# Antibody replacements against hemerythrin from Acidobacteriota

Target hemerythrin: MALITWDARLETGHPTIDEQHKALIDAYNALHYAMKQGKGKDELHKVLSFLADYTVSHFRMEEDLMAAHAYAGAQRHKELHADLVAKVTDLVHKLNSGQAMLTLQVMDFLEGWLVEHIQGEDYRLAQALRA

Starting antibody Fv (each chain numbered sequentially): VH: QVQLQQSAAELARPGASVKMSCKASGYNFTIHKMHWIKQRPGQGLEWIGYIRPGLGRIEYNQKFRDKTTLTADKSSSTAYMQLSSLTSEDSAVYYCARYASFFDNSSYWGQGTLVTVSA VL: QAVVTQESALTTSPGETVTLTCRSSTGAVGDDNYANWVQEKPDHLFTGLIGGDLNRVPGVPARFSGSLIGDKAALTITGAQTEDEAIYFCALSSLDDWVFGGGTKLTVL

Predicted starting complex, target first:
Amino acid sequence: MALITWDARLETGHPTIDEQHKALIDAYNALHYAMKQGKGKDELHKVLSFLADYTVSHFRMEEDLMAAHAYAGAQRHKELHADLVAKVTDLVHKLNSGQAMLTLQVMDFLEGWLVEHIQGEDYRLAQALRA
Amino acid sequence: QVQLQQSAAELARPGASVKMSCKASGYNFTIHKMHWIKQRPGQGLEWIGYIRPGLGRIEYNQKFRDKTTLTADKSSSTAYMQLSSLTSEDSAVYYCARYASFFDNSSYWGQGTLVTVSA
Amino acid sequence: QAVVTQESALTTSPGETVTLTCRSSTGAVGDDNYANWVQEKPDHLFTGLIGGDLNRVPGVPARFSGSLIGDKAALTITGAQTEDEAIYFCALSSLDDWVFGGGTKLTVL
């Protein structure tokens, strides 16, 4: 039932980053499953808010790592984080005010973004941290 | 500038296989689904399937599941479609396309690859 | 399997407003699916017009707009031009599949 199965293709090699990525994927899969099961609006909003809050926390942890190591890719990486956070924050505000509905197209976008970010940007960060 | 550049036309005999390509540029190939569409003369458009290049997730229209194989190469930003066991019903123009999504309203189509199957 | 239904043909005149519709056999458009609109011009020239969020694809003229009207998706051309003579396909997308309508041939006389 999980849309994204955790496996070696998602491993960056950094223990903390990988632990948090696994938790992000578990939260994403839980939200998607809840949508497919027709859970009520209040339940979906709670799960989405948890995912959004965890995403912000995870990005802060990565940005702290980037700063501590003077990571050369930090500016671009932070821009990608900020862009996603802005999109998700706007969506959550619209959901809370009744101006939007959570849809499978939103989840489809998040799947693509999350996987690419883990395999690309976060992988490069993890490799730089080991050097 | 976003571009989807497809491979040249194919002429094949019944029972053979062909593999066509769709090279993407100007956007993040890994994030977005790449769709494949069939158009026969006088027939509308048929959705064949898509591939999402990240983890290589593929969905097929059931009609095409035994006919087609979708793959992608992230390093070259190229998607591929192989058609097998060709018959005259496979003669068509085949398109790759990236459709607009919820947070990204860009939509682009390749120029098409003509496949002609003749005895 | 869903069947997507469009008008087979419509005729309009330059300057007029015309609305094309797209209906799903399985329910209202917008609940579990979204419509994308694509224009086909001669020589198999396909151009995306309207995305699943009803926004115009970048570069598409402002006279094209997407909406939901009742249970259907709609493509409205406000102030049609002779160059808008084309076939317009609606594609309804869900997470795991897409279904095309039969296309609407628009004639501008």

All structures and binding outcomes here come from computation, not measurement.

## Heavy Ser101→Ala

What does removing this CDR-H3 hydroxyl do?

Result: The replacement is predicted to be beneficial and becomes the reference. Ser101 has no steady contact, and alanine only grazes target Gln105. Heavy Arg52 gains packing on target Asp108, and light Tyr34 gains packing and a backbone hydrogen bond at target Met101, suggesting an indirect benefit.

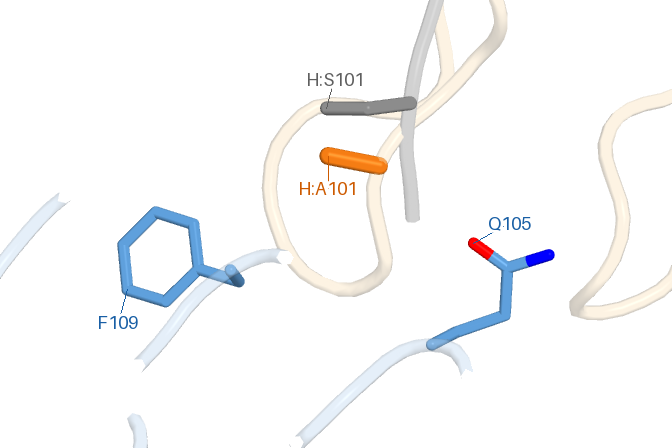
Heavy Ser101→Ala near target Gln105 and Phe109, with the old side chain gray, the new one orange and target residues blue. Throughout, dashed lines are the polar contacts of just the one model drawn; only those that persist from model to model count as bonds in the text.

## Heavy Phe103→Gly + light Asp31→Ser

What if CDR-H3 loses a ring and CDR-L1 a charge?

Result: This mutant is expected to enhance affinity and is carried forward. Phe103 packs on target Lys87 and Phe109, whereas glycine merely brushes Lys87. Neighboring heavy Phe102 picks up both contacts, so one ring may suffice. Light 31 has no steady contact either way, and light Tyr34 loses several. Neither replacement can be credited alone.

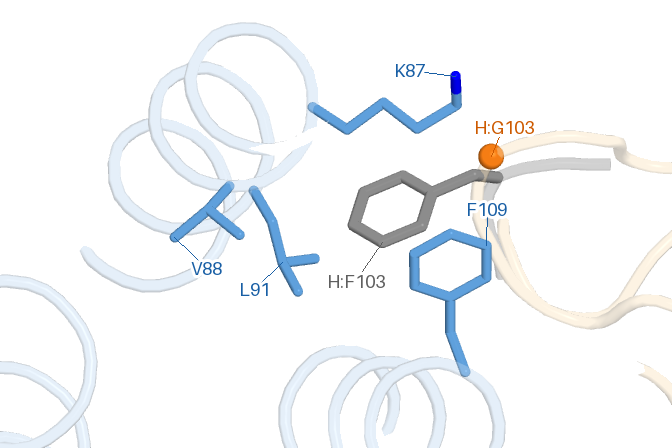
Heavy Phe103→Gly near target Lys87, Val88, Leu91 and Phe109.

## Light Gly30→Glu + Ser93→Tyr

How do an acid in CDR-L1 and a ring in CDR-L3 fare?

Result: The pair is predicted to be strongly deleterious, and the reference stays. Gly30 and Ser93 lie lightly against hydrophobic target Met101 and Leu104, respectively. The mutant cannot be placed reliably, so the cause is uncertain.

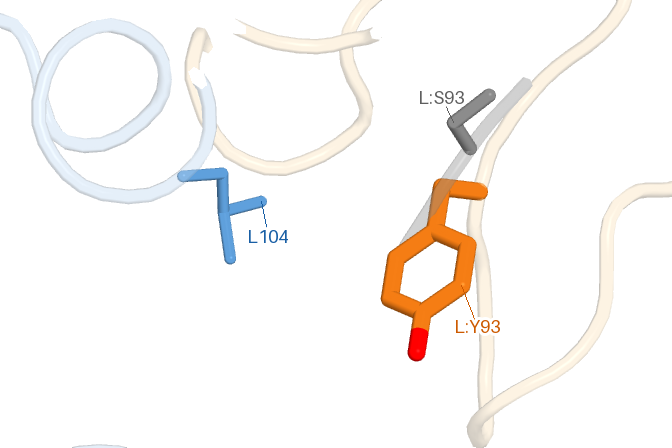
Light Ser93→Tyr near target Leu104, with the mutant laid onto the earlier design's pose.

## Heavy Gly54→Thr + light Ser31→Arg

What happens when CDR-H2 gains a branched residue and CDR-L1 a positive charge?

Result: Affinity is expected to fall sharply, so neither is kept. Gly54 skims target Val115 and Gln119, while Ser31 has no steady partner. Threonine might crowd the target or strain the loop, but no trustworthy pose is available to show this.

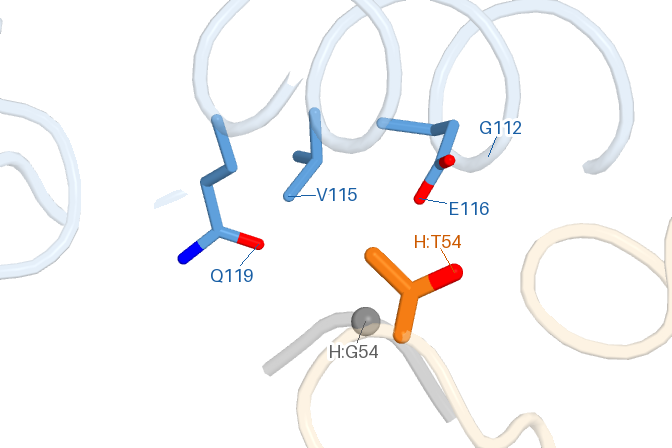
Heavy Gly54→Thr near target Gly112, Val115, Glu116 and Gln119.

## Light Gly30→Tyr + Ser94→Gly + Trp98→Ser

What comes of adding a ring to CDR-L1 while trimming CDR-L3?

Result: The combination is predicted to be beneficial and becomes the reference. Tyr30 packs on target Met101, which glycine scarcely reaches, and aromatic rings generally pair well with methionine. Position 94 stays in light contact with target Leu104 and now also Asp108, while 98 has no steady contact before or after. The new packing is a plausible but unisolated cause.

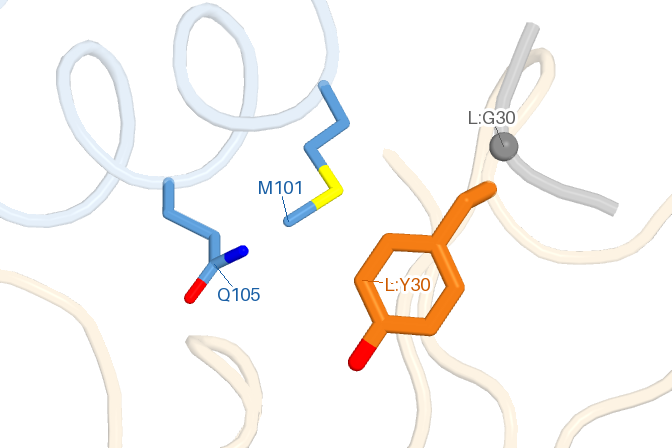
Light Gly30→Tyr near target Met101 and Gln105.

## Light Gly94→Asp + Asp96→Ser

Does it matter where CDR-L3 carries its negative charge?

Result: This shift is expected to reduce affinity and is dropped. Ser96 loses the aspartate's salt bridge to target Lys36. Asp94 forms no substitute and only grazes target Leu104, a poor partner for a charge. Several heavy-chain contacts also vanish, including the hydrogen bond from framework Lys74 to target Gln119.

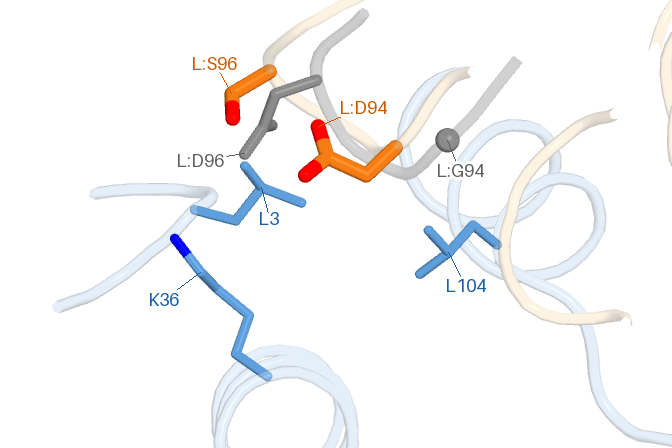
Light Gly94→Asp + Asp96→Ser near target Leu3, Lys36 and Leu104.

## Heavy Asn28→Thr + Arg57→Ser

How do short hydroxyl side chains serve in CDR-H1 and CDR-H2?

Result: They are predicted to be highly deleterious together, leaving the reference unchanged. Thr28 still packs on target Glu116 but lacks asparagine's hydrogen bond. Ser57 gives up arginine's packing and salt bridge with target Glu111. These glutamates appear to need donors with suitable reach, and Glu111 a positive partner.

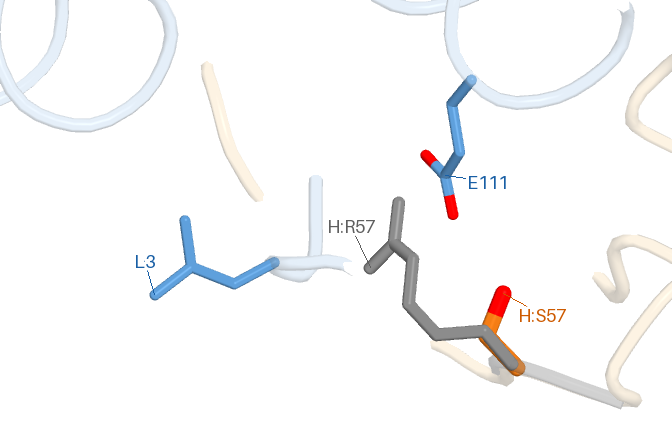
Heavy Arg57→Ser near target Leu3 and Glu111.

## Heavy Ser107→Ala + light Gly52→Ala

What do alanines in CDR-H3 and CDR-L2 change?

Result: The pair is expected to enhance affinity and becomes the reference. Light Ala52 keeps glycine's backbone hydrogen bond to target Gln105 and adds packing there. Heavy 107 has no steady contact in either form. Elsewhere, the heavy Gly103 backbone bonds to target Lys87, and light Leu95 gains packing on target Met107 and Asp108.

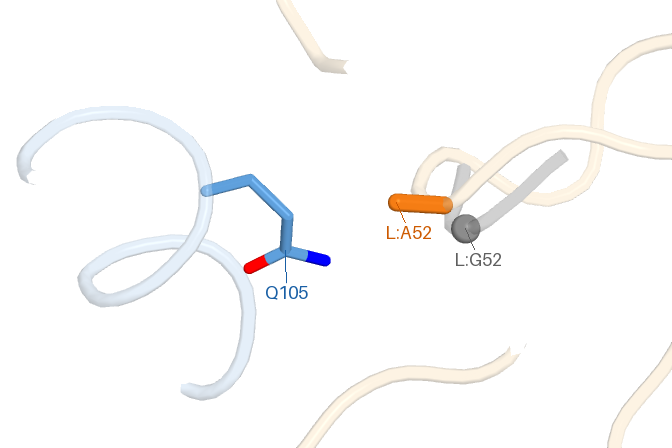
Light Gly52→Ala beside target Gln105.

## Light Ala52→Tyr + Gly94→Tyr

What about tyrosines in CDR-L2 and CDR-L3?

Result: A large loss of affinity is expected, and both are discarded. Tyr52 packs on target Gln105 but loses the backbone hydrogen bond, while position 94 lacks a steady partner before and after. The recent gains at heavy Gly103 and light Leu95 disappear, suggesting that the added bulk shifts the fit.

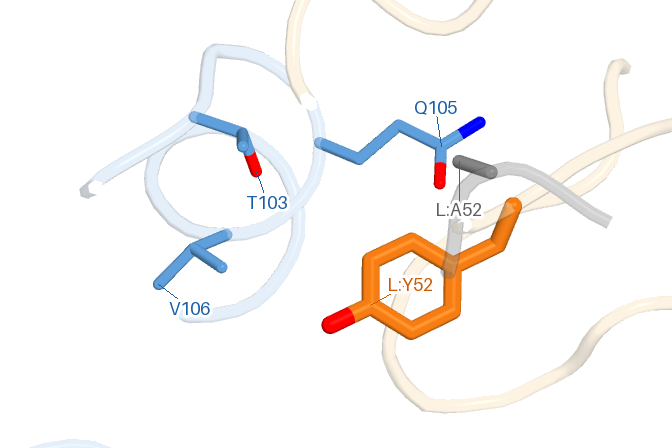
Light Ala52→Tyr near target Thr103, Gln105 and Val106.

## Heavy Gly54→Tyr + light Tyr34→Leu

What if CDR-H2 gains a tyrosine as CDR-L1 loses one?

Result: This mutant is predicted to be severely deleterious and is set aside. Tyr34 packs on target Leu104 and Gln105 and hydrogen-bonds to Asp108, a bond leucine's side chain cannot make. Tyr54 adds bulk where glycine just meets target Val115 and Gln119. With the pose uncertain, either could be responsible.

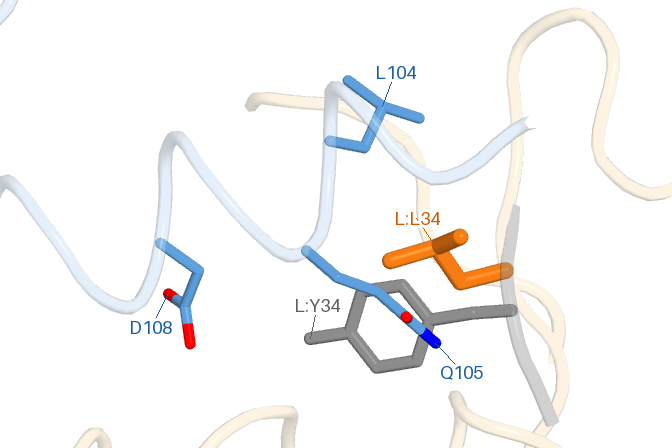
Light Tyr34→Leu near target Leu104, Gln105 and Asp108.

## Heavy Gly54→Val + Leu55→Ile

How does CDR-H2 respond to two beta-branched residues?

Result: They are expected to reduce affinity greatly, so the reference stands. Val54 packs on target Val115 and Glu116, more than glycine does. Ile55 retains the backbone hydrogen bond to target Arg9 and packing on Val115, but loses leucine's packing on Arg9 and Leu10. All three mutants replacing Gly54 fare badly, hinting that glycine matters, though each carries a second replacement.

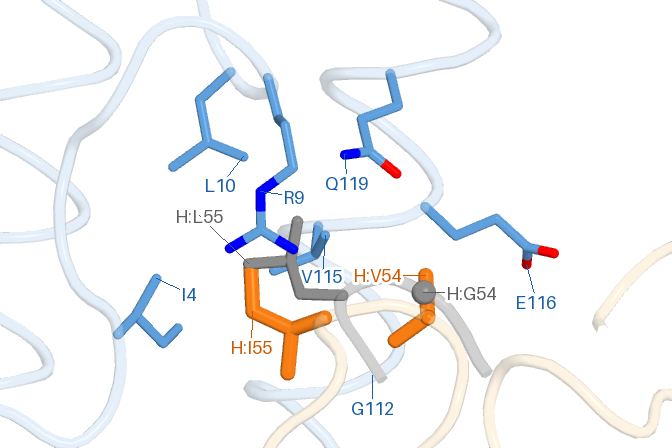
Heavy Gly54→Val + Leu55→Ile near target Arg9, Leu10, Val115 and Glu116.

## Heavy Lys33→Arg + Gly103→Leu

What do larger side chains in CDR-H1 and CDR-H3 bring?

Result: The effect is predicted to be strongly deleterious, and neither is retained. Arg33 preserves the salt bridge to target Asp108 and adds packing, but light Tyr34 loses its bond to that aspartate. Leu103 keeps its backbone bond and packs on target Lys87 and Phe109, while heavy Phe102 loses Phe109 and gains Leu91. The newcomers may be displacing well-placed neighbors.

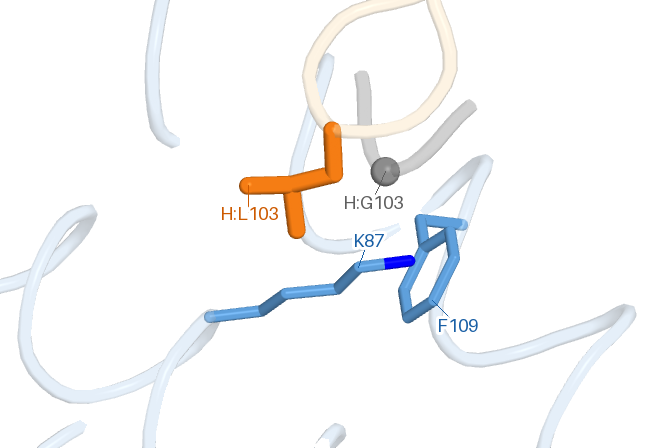
Heavy Gly103→Leu beside target Lys87 and Phe109.

## Heavy Asn28→Tyr + Gly103→Arg

How do a ring in CDR-H1 and a positive charge in CDR-H3 fare?

Result: Affinity is expected to drop steeply, and the reference is kept. In the reference, Asn28 hydrogen-bonds to target Glu116, and Gly103 to target Lys87. Arginine could repel that lysine, but this is speculative because the mutant has no dependable pose.

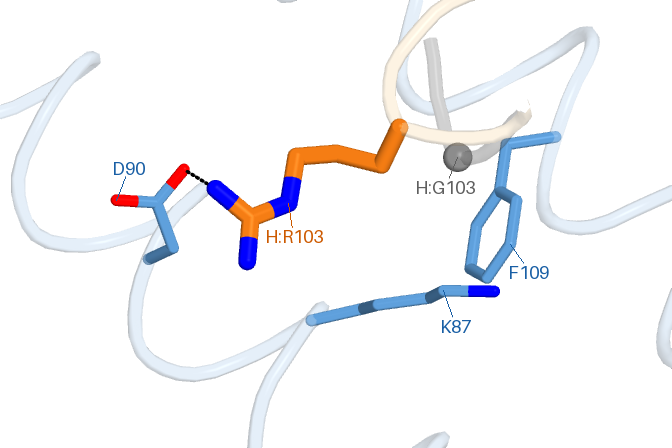
Heavy Gly103→Arg near target Lys87, Asp90 and Phe109.

## Light Ala52→Gly

What does restoring this CDR-L2 glycine do?

Result: The reversal is predicted to be neutral, and alanine stays. Packing on target Gln105 goes, but the backbone hydrogen bond survives. The methyl seems dispensable, which points to heavy Ser107→Ala as the likelier source of that pair's gain, although its contacts do not explain why.

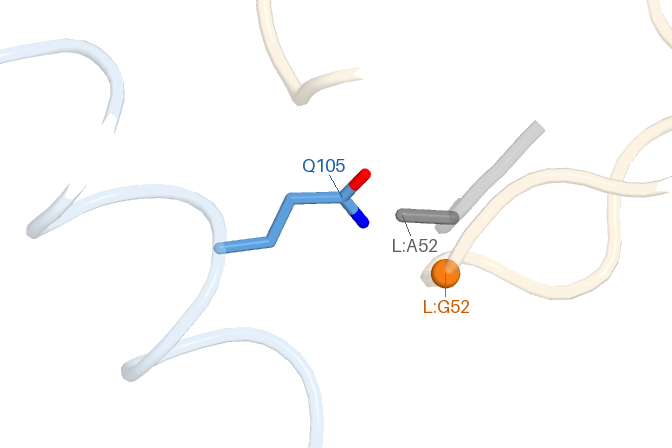
Light Ala52→Gly beside target Gln105.

## What this target wants from a binder

The best design combines heavy Ser101→Ala + Phe103→Gly + Ser107→Ala with light Gly30→Tyr + Asp31→Ser + Gly52→Ala + Ser94→Gly + Trp98→Ser. Its interface is modelled confidently, and it is expected to enhance affinity greatly over the start.

Final sequence: VH: QVQLQQSAAELARPGASVKMSCKASGYNFTIHKMHWIKQRPGQGLEWIGYIRPGLGRIEYNQKFRDKTTLTADKSSSTAYMQLSSLTSEDSAVYYCARYAAFGDNSAYWGQGTLVTVSA VL: QAVVTQESALTTSPGETVTLTCRSSTGAVYSDNYANWVQEKPDHLFTGLIGADLNRVPGVPARFSGSLIGDKAALTITGAQTEDEAIYFCALSGLDDSVFGGGTKLTVL

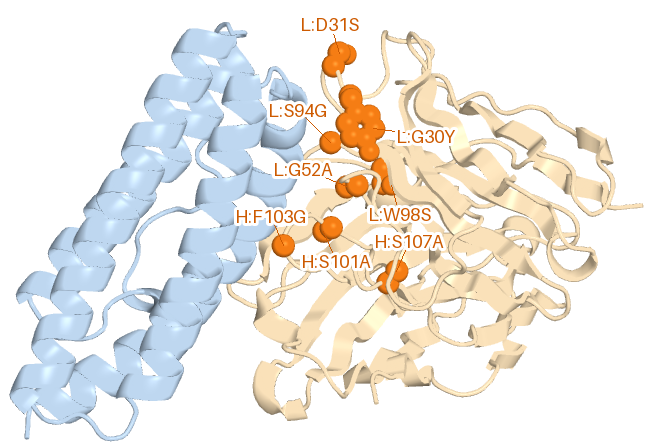
The final complex, with the target pale blue, the binder pale orange and side chains that differ from the start as orange spheres.

The predictions favor positive charges and hydrogen-bond donors facing the target's acidic helix face: heavy Lys33, heavy Arg52 and light Tyr34 at Asp108, heavy Arg52 and Arg57 at Glu111, and heavy Asn28 at Glu116. They favor hydrophobic packing around it: heavy Leu55 on target Arg9, Leu10 and Val115, heavy Phe102 on target Val106 and Phe109, light Leu95 on target Leu104 and Met107, and light Tyr30 on target Met101.

Small residues appear preferable at heavy 54 and 103 and light 52 and 94, with the backbones of heavy 103 and light 52 bonding to target Lys87 and Gln105. The predictions disfavor adding bulk at these sites or removing charged partners such as heavy Arg57 and light Asp96, though this evidence comes mostly from combined replacements.